User: What surface does this antibody Fv cover on its target, a BON domain-containing protein from a Dehalococcoidia bacterium?

Target: MLEVEIRVMGHVNRDWSNMFGDLAITHKMDGSTTLSGSVRDQSELRGVLSALADLGLDLISVNTKTKSNANILHEGGD

Starting antibody: VH: EVQLLESGGGLVQPGGSLRLSCAASGFSIRRSNMGWVRQAPGKGLEWVSSIFRHTLYTYYADSVKGRFTISRDNSKNTLYLQMNSLRAEDTAVYYCAKIVLTATSAWVDYWGQGTLVTVSS VL: DIQMTQSPSSLSASVGDRVTITCRASQYIDNALNWYQQKPGKAPKLLIYSANNLQSGVPSRFSGSGSGTDFTLTISSLQPEDFATYYCQQGYSQPFTFGQGTKVEIK

Structure prediction before any mutation:
């Protein structure tokens, strides 16, 4: 499991989160969007990044972390 | 030229199974979002299932979830719908669909000709 | 689920008439509204995507307008080949739902 935070410029429809690995979608006041949560592996992460690229959303950042045992990673990251 | 050709429809008893195929030509299904839309006789259209190109996540309508499985064979350029535990209300023409997905919308840009599934005792 | 309601359910018009079909969403869908034409015994065919974009190969007499919840398909001068049923479909959220259809008959 990988904990991921992906930031893109632009709006992503929240109702499509299941097309992005069921990642949580948060829209920011600056016009960016954050996708956060867990993916199984690097392959799923690359699939999500490719889907975002197809939608024409410029990538701002990608941060990843191996998920801790037992506990959910705190929002606001490492 | 984009073409979608469905096959595998027919008459089946309730509780039975059927597999639909959609042979695609003029494009690669590996690089496309694909799905199935059905139309019961004399009725409107219902989005049944989708498979998304990059994440390979699948969508199913609640009415078919757990009974239907969408899949594709990229080497044969073919989309499938495995239908199990069929019910009378599954009777419809099933259309293979090539889906365009943008950040804000989704639509079907090409439809197959449809294949009829009749579930009747 | 987002419910899509079309008006009217059917209409009859003469060749050359301006025809207007409306579609209302049960909630906000921005411009994520698509229109399809279906002739008897045939698959649907895309006419308009994202409210007002004409699909390639579709005659310019077809146009779409609207945003939010209220949308309109217009045929500026009805032709005999326009006898069909027309469906709207929202592409805003899954399930991507369709309107019940509007049957257009040529007098």

Reply: It covers a stretch of loop and short helix from the target's Asn13 to Gly21, plus a helical face from Glu44 to Asp54. Numbering is sequential along each chain. All structures and binding outcomes here are computer predictions, not laboratory measurements.

User: The first trial is heavy-chain Thr104→Tyr / light-chain Tyr92→Gln. Thr104 grazes the target's Trp16, while Tyr92 makes backbone hydrogen bonds to Asn13 and Trp16. What happens?

Reply: Predicted affinity is lower. No reliable pose emerges, so contacts cannot assign blame, and the starting design remains the current lead.

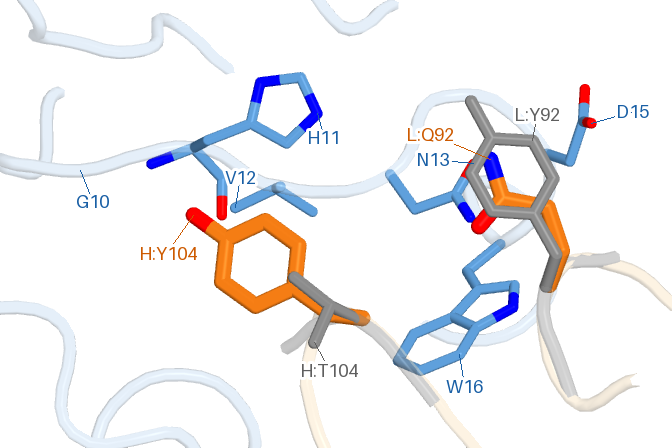
Light-chain Tyr92→Gln / heavy-chain Thr104→Tyr overlaid on the starting pose near the target's Asn13 and Trp16, with old side chains gray, new ones orange and target residues blue. Only one of the repeated predictions is pictured each time, with dashes for its possible hydrogen bonds; the text counts only contacts that most of the models share.

User: What about heavy-chain Arg53→His / Ala103→Pro? Arg53 forms a salt bridge with the target's Asp54; Ala103 brushes His11, Asn13, Trp16 and Leu55.

Reply: This is predicted to bind more tightly and becomes the current lead. His53 only skims Asp54, but Pro103 rests against the target's Leu55 and forms a backbone-to-backbone hydrogen bond with Asn13. Those gains may outweigh the lost salt bridge.

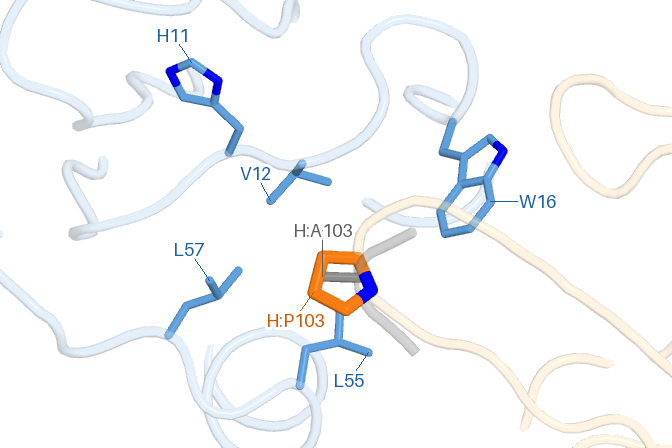
Heavy-chain Ala103→Pro near the target's Trp16 and Leu55.

User: And light-chain Tyr92→Gln alone, at the position whose backbone bonds to the target's Asn13 and Trp16?

Reply: Predicted affinity increases, and the change is kept. Gln92 retains both bonds and adds hydrogen bonds to Asn13 and Asp15, so its amide seems suited to this polar loop. That casts suspicion on heavy-chain Tyr104 in the first trial, although the backgrounds differ.

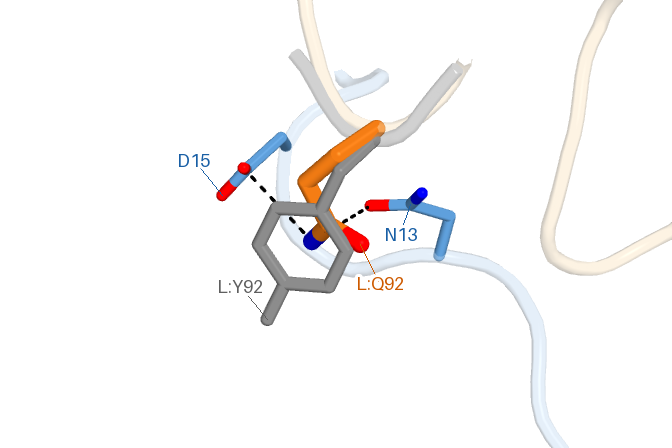
Light-chain Tyr92→Gln beside the target's Asn13 and Asp15.

User: Next is heavy-chain Pro103→Leu / light-chain Gln92→Arg, replacing the residues with those new contacts to the target's Asn13, Asp15 and Leu55.

Reply: The variant is expected to be a much weaker binder. Leu103 reaches the target's Leu55 and Leu57, but both positions lose their hydrogen bonds. Extra hydrophobic contact apparently cannot replace that network.

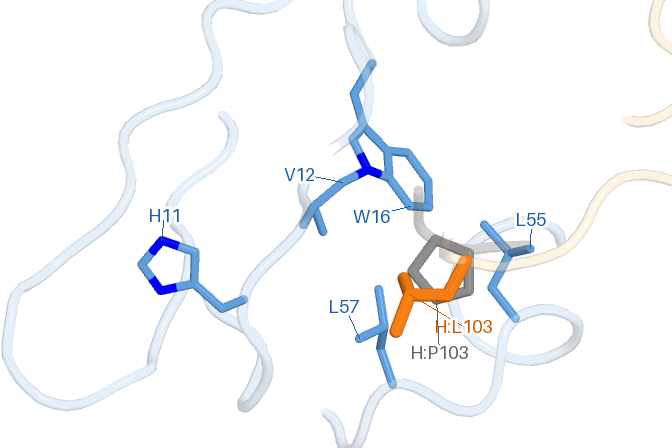
Heavy-chain Pro103→Leu near the target's Leu55 and Leu57.

User: How about heavy-chain Ser105→Gly / light-chain Gly91→Ala? Both lightly touch the target's Trp16, and Gly91 also Asn13.

Reply: Predicted affinity is about the same, so the current lead stays. Both contacts remain faint, and heavy-chain Ala106 settling against Trp16 brings no evident benefit.

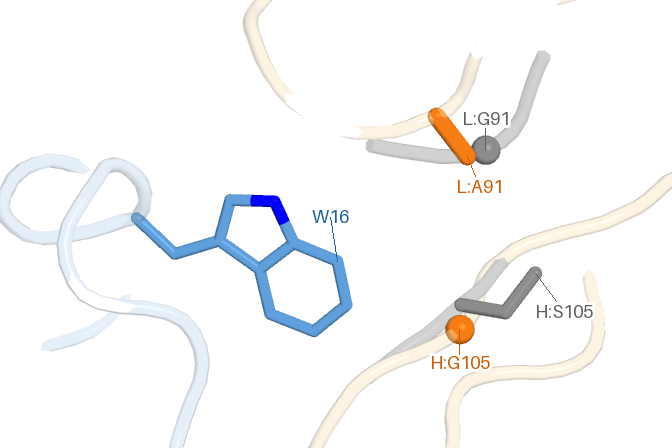
Light-chain Gly91→Ala / heavy-chain Ser105→Gly around the target's Trp16.

User: Light-chain Gln94 just brushes the target's Met19 in the current lead. What does Gln94→Ser do?

Reply: It is predicted to diminish binding. Ser94 has no consistent target contact and may be too short, though so faint a lost contact explains little.

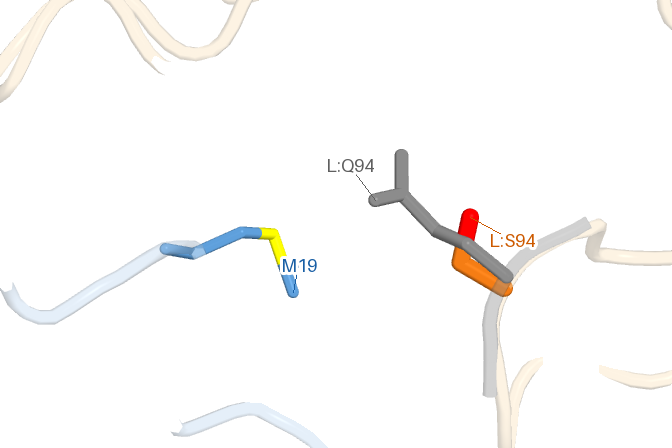
Light-chain Gln94→Ser near the target's Met19.

User: Then heavy-chain Phe52→Leu / Ser105→Thr? Phe52 lies against the target's Met19, and Ser105 grazes Trp16.

Reply: Predicted binding hardly moves, and neither change is kept. Both contacts persist, suggesting that Met19 accepts an aliphatic partner as well as a ring.

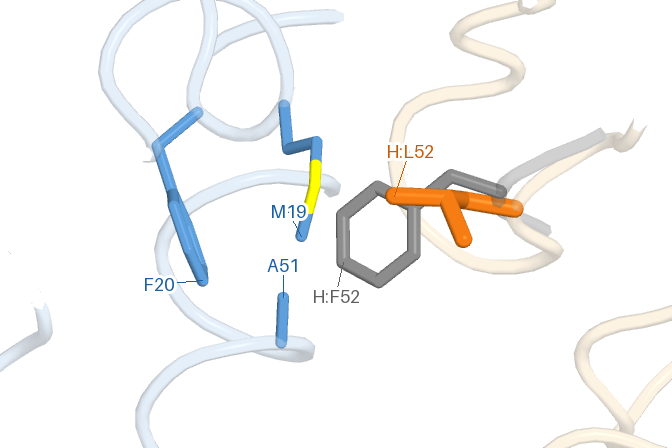
Heavy-chain Phe52→Leu beside the target's Met19 and Phe20.

User: What of heavy-chain Phe52→Arg / Leu101→Gly? Both press against the target's Met19, and Leu101 also against Trp16.

Reply: Predicted affinity decreases sharply, with no dependable pose. Adding a charge and removing a side chain probably spoils the hydrophobic cover over these residues, though the two effects cannot be separated.

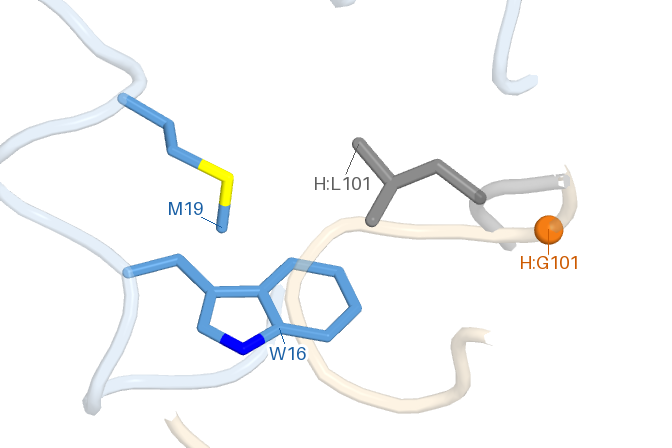
Heavy-chain Leu101→Gly overlaid on the current lead's pose near the target's Trp16 and Met19.

User: Consider heavy-chain His54→Val / Ala106→Gln. His54 lies along the target's Gly47, Ser50, Ala51 and Asp54, hydrogen bonding to Asp54 and the Ser50 backbone. Ala106 skims Trp16.

Reply: This pair is predicted to bind far more weakly. Gln106 meets Trp16, and Val54 still covers Gly47, Ser50 and Ala51, but both hydrogen bonds vanish. The helix likely needs a polar partner here.

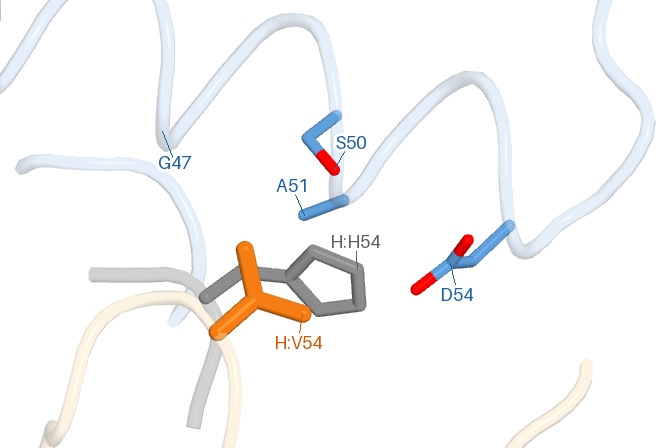
Heavy-chain His54→Val against the target's Gly47, Ser50, Ala51 and Asp54.

User: And heavy-chain Phe52→Tyr / Tyr57→Asp? Both rings contact the target's Met19, and Tyr57 also Asn18.

Reply: Predicted affinity is much lower, and the complex cannot be placed with confidence. Asp57 may sacrifice ring contacts while bringing negative charge near the target's Glu44, but the hydroxyl of Tyr52 could also contribute.

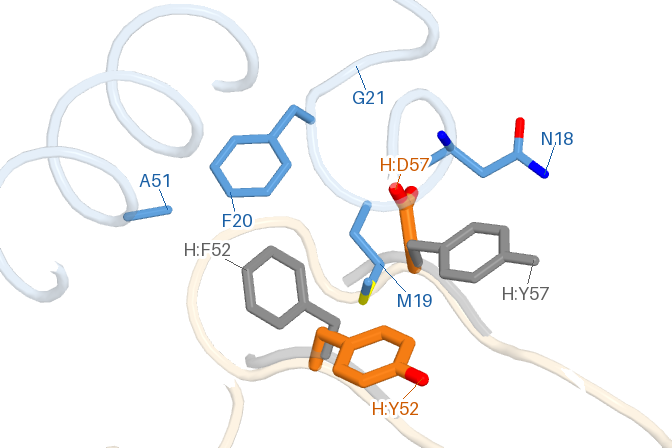
Heavy-chain Tyr57→Asp / Phe52→Tyr overlaid on the current lead's pose near the target's Asn18 and Met19.

User: Now heavy-chain Phe52→Trp / light-chain Gly91→Thr. Phe52 sits against the target's Met19; Gly91 brushes Asn13 and Trp16.

Reply: Together they are predicted to boost binding, and both enter the current lead. Their contacts look similar, but heavy-chain Pro103 gains the target's Leu57 and light-chain Gln92 nestles against Asp15. The larger residues may improve the overall fit; neither earns credit alone.

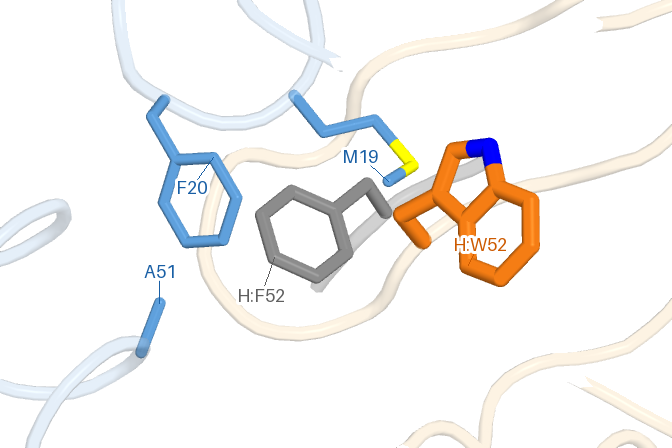
Heavy-chain Phe52→Trp beside the target's Met19 and Phe20.

User: What about heavy-chain Leu56→Gly / Ser105→Asp? Leu56 makes no lasting target contact, and Ser105 grazes the target's Trp16.

Reply: Predicted affinity is essentially unchanged, so both are left out. Gly56 stays clear and Asp105 stays peripheral, which probably explains the tolerance.

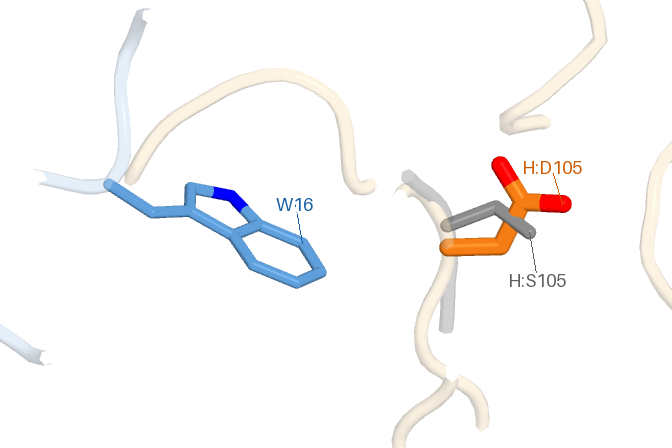
Heavy-chain Ser105→Asp near the target's Trp16.

User: Next comes heavy-chain Leu101→Gln / light-chain Gln92→Tyr. Leu101 contacts the target's Trp16 and Leu55; Gln92 bonds to Asn13, Asp15 and Trp16.

Reply: A far weaker binder is expected. Gln101 keeps Trp16 but loses Leu55, and Tyr92 retains only the backbone bonds. Both the hydrophobic patch and the polar network probably suffer.

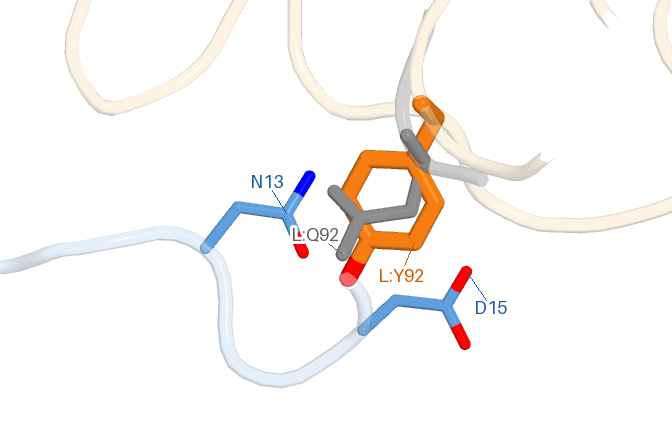
Light-chain Gln92→Tyr beside the target's Asn13 and Asp15.

User: And heavy-chain Pro103→Gly / light-chain Ser93→Arg? Pro103 bonds to the target's Asn13 and contacts Leu55 and Leu57, while Ser93 lies against Asp15.

Reply: Predicted affinity decreases. Gly103 keeps the backbone bond but loses both leucines, suggesting that proline's ring supplies useful hydrophobic contact. Arg93 meets Asp15 without forming a salt bridge.

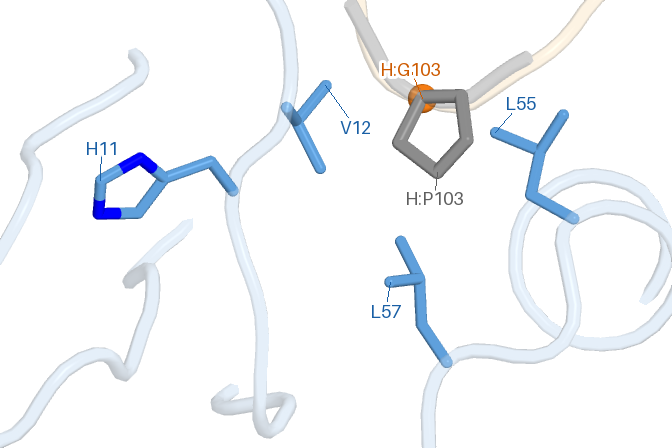
Heavy-chain Pro103→Gly near the target's Leu55 and Leu57.

User: How does heavy-chain Ser105→Asp / light-chain Asp30→Gly fare? Ser105 skims the target's Trp16, and Asp30 has no regular contact.

Reply: Predicted binding is much as before, and the current lead stands. Asp105 still only grazes Trp16 and Gly30 stays out of reach, so both seem marginal.

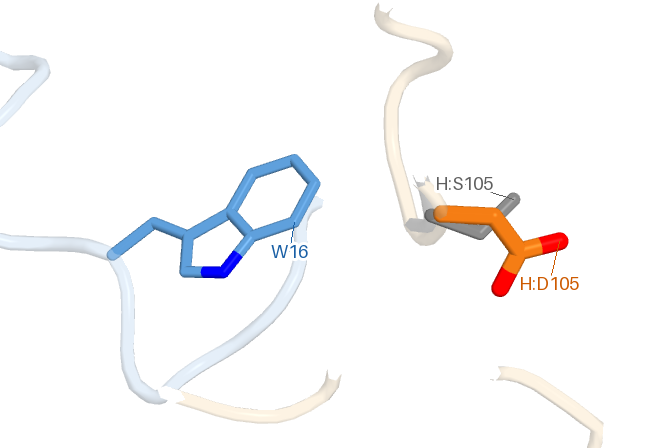
Heavy-chain Ser105→Asp next to the target's Trp16.

User: What about heavy-chain Ile29→Leu / His53→Ala? Ile29 has no stable target contact, and His53 brushes the target's Asp54.

Reply: Predicted affinity is higher, making this the current lead. Leu29 stays off the target, and Ala53 just reaches its Ala51. Heavy-chain Tyr57 trades the target's Met19 for Gly21 and Asp22, so the loop may settle differently, though the contacts give no clear explanation.

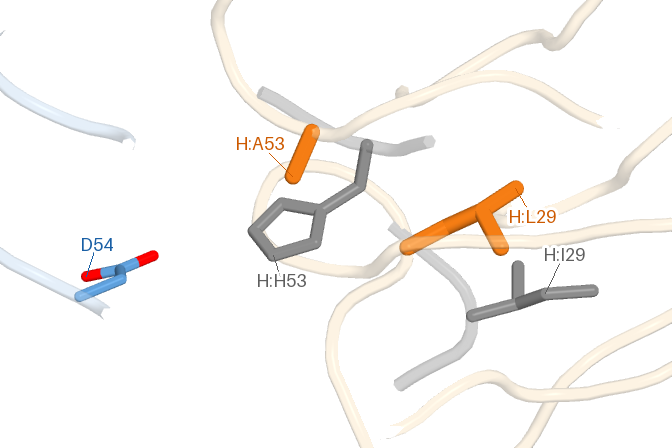
Heavy-chain His53→Ala / Ile29→Leu, shown with the target's Asp54.

User: And light-chain Ala32→Gln / Gln94→Ser? Ala32 makes no consistent contact, while Gln94 now hydrogen bonds to the target's Asn18.

Reply: The pair is predicted to bind more weakly. Gln32 merely brushes the target's Asn13, and Ser94 loses the bond to Asn18. Serine's shorter reach is the likely cause, consistent with its earlier trial alone.

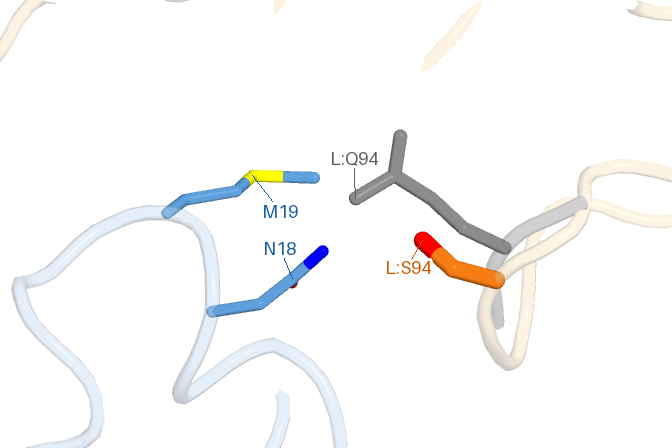
Light-chain Gln94→Ser near the target's Asn18 and Met19.

User: Which design is best overall?

Reply: It carries heavy-chain Ile29→Leu / Phe52→Trp / Arg53→Ala / Ala103→Pro and light-chain Gly91→Thr / Tyr92→Gln. Its interface is confidently modelled, and its predicted affinity is far higher than at the start.

Final antibody: VH: EVQLLESGGGLVQPGGSLRLSCAASGFSLRRSNMGWVRQAPGKGLEWVSSIWAHTLYTYYADSVKGRFTISRDNSKNTLYLQMNSLRAEDTAVYYCAKIVLTPTSAWVDYWGQGTLVTVSS VL: DIQMTQSPSSLSASVGDRVTITCRASQYIDNALNWYQQKPGKAPKLLIYSANNLQSGVPSRFSGSGSGTDFTLTISSLQPEDFATYYCQQTQSQPFTFGQGTKVEIK

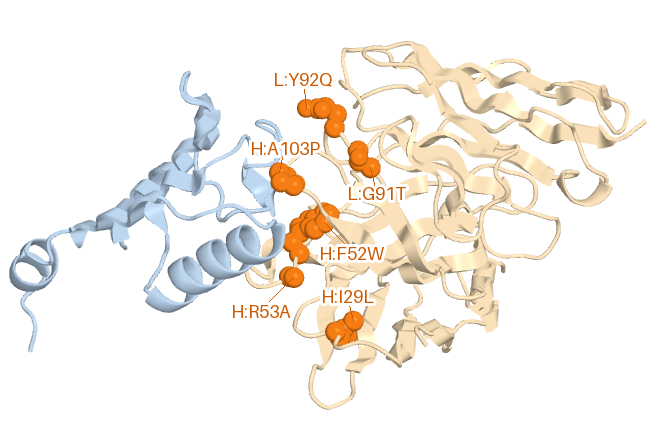
The final complex, with the target pale blue, the binder pale orange and side chains that differ from the start as orange spheres.

User: So what does this target want from a binder?

Reply: The predictions favor hydrophobic cover flanked by hydrogen bonds, though paired changes leave individual contributions uncertain. Heavy-chain Trp52, Leu101 and Pro103 supply nonpolar surfaces for the target's Trp16, Met19, Leu55 and Leu57. Light-chain Gln92 and Gln94 offer long, neutral amides to the target's Asn13, Asp15 and Asn18.

Heavy-chain His54 and Tyr57 provide rings that also hydrogen bond, to the target's Asp54 and Glu44 respectively. In the final model, heavy-chain Arg31 forms a salt bridge with that same Asp54, and heavy-chain Thr55 bonds to the backbone of the target's Met19.

Heavy-chain position 105 tolerates varied small residues, and position 53 needs no charge. The predictions argue against charge or lost bulk over the hydrophobic patch, removing the polar rings at heavy-chain 54 and 57, and replacing the light-chain glutamines at 92 and 94.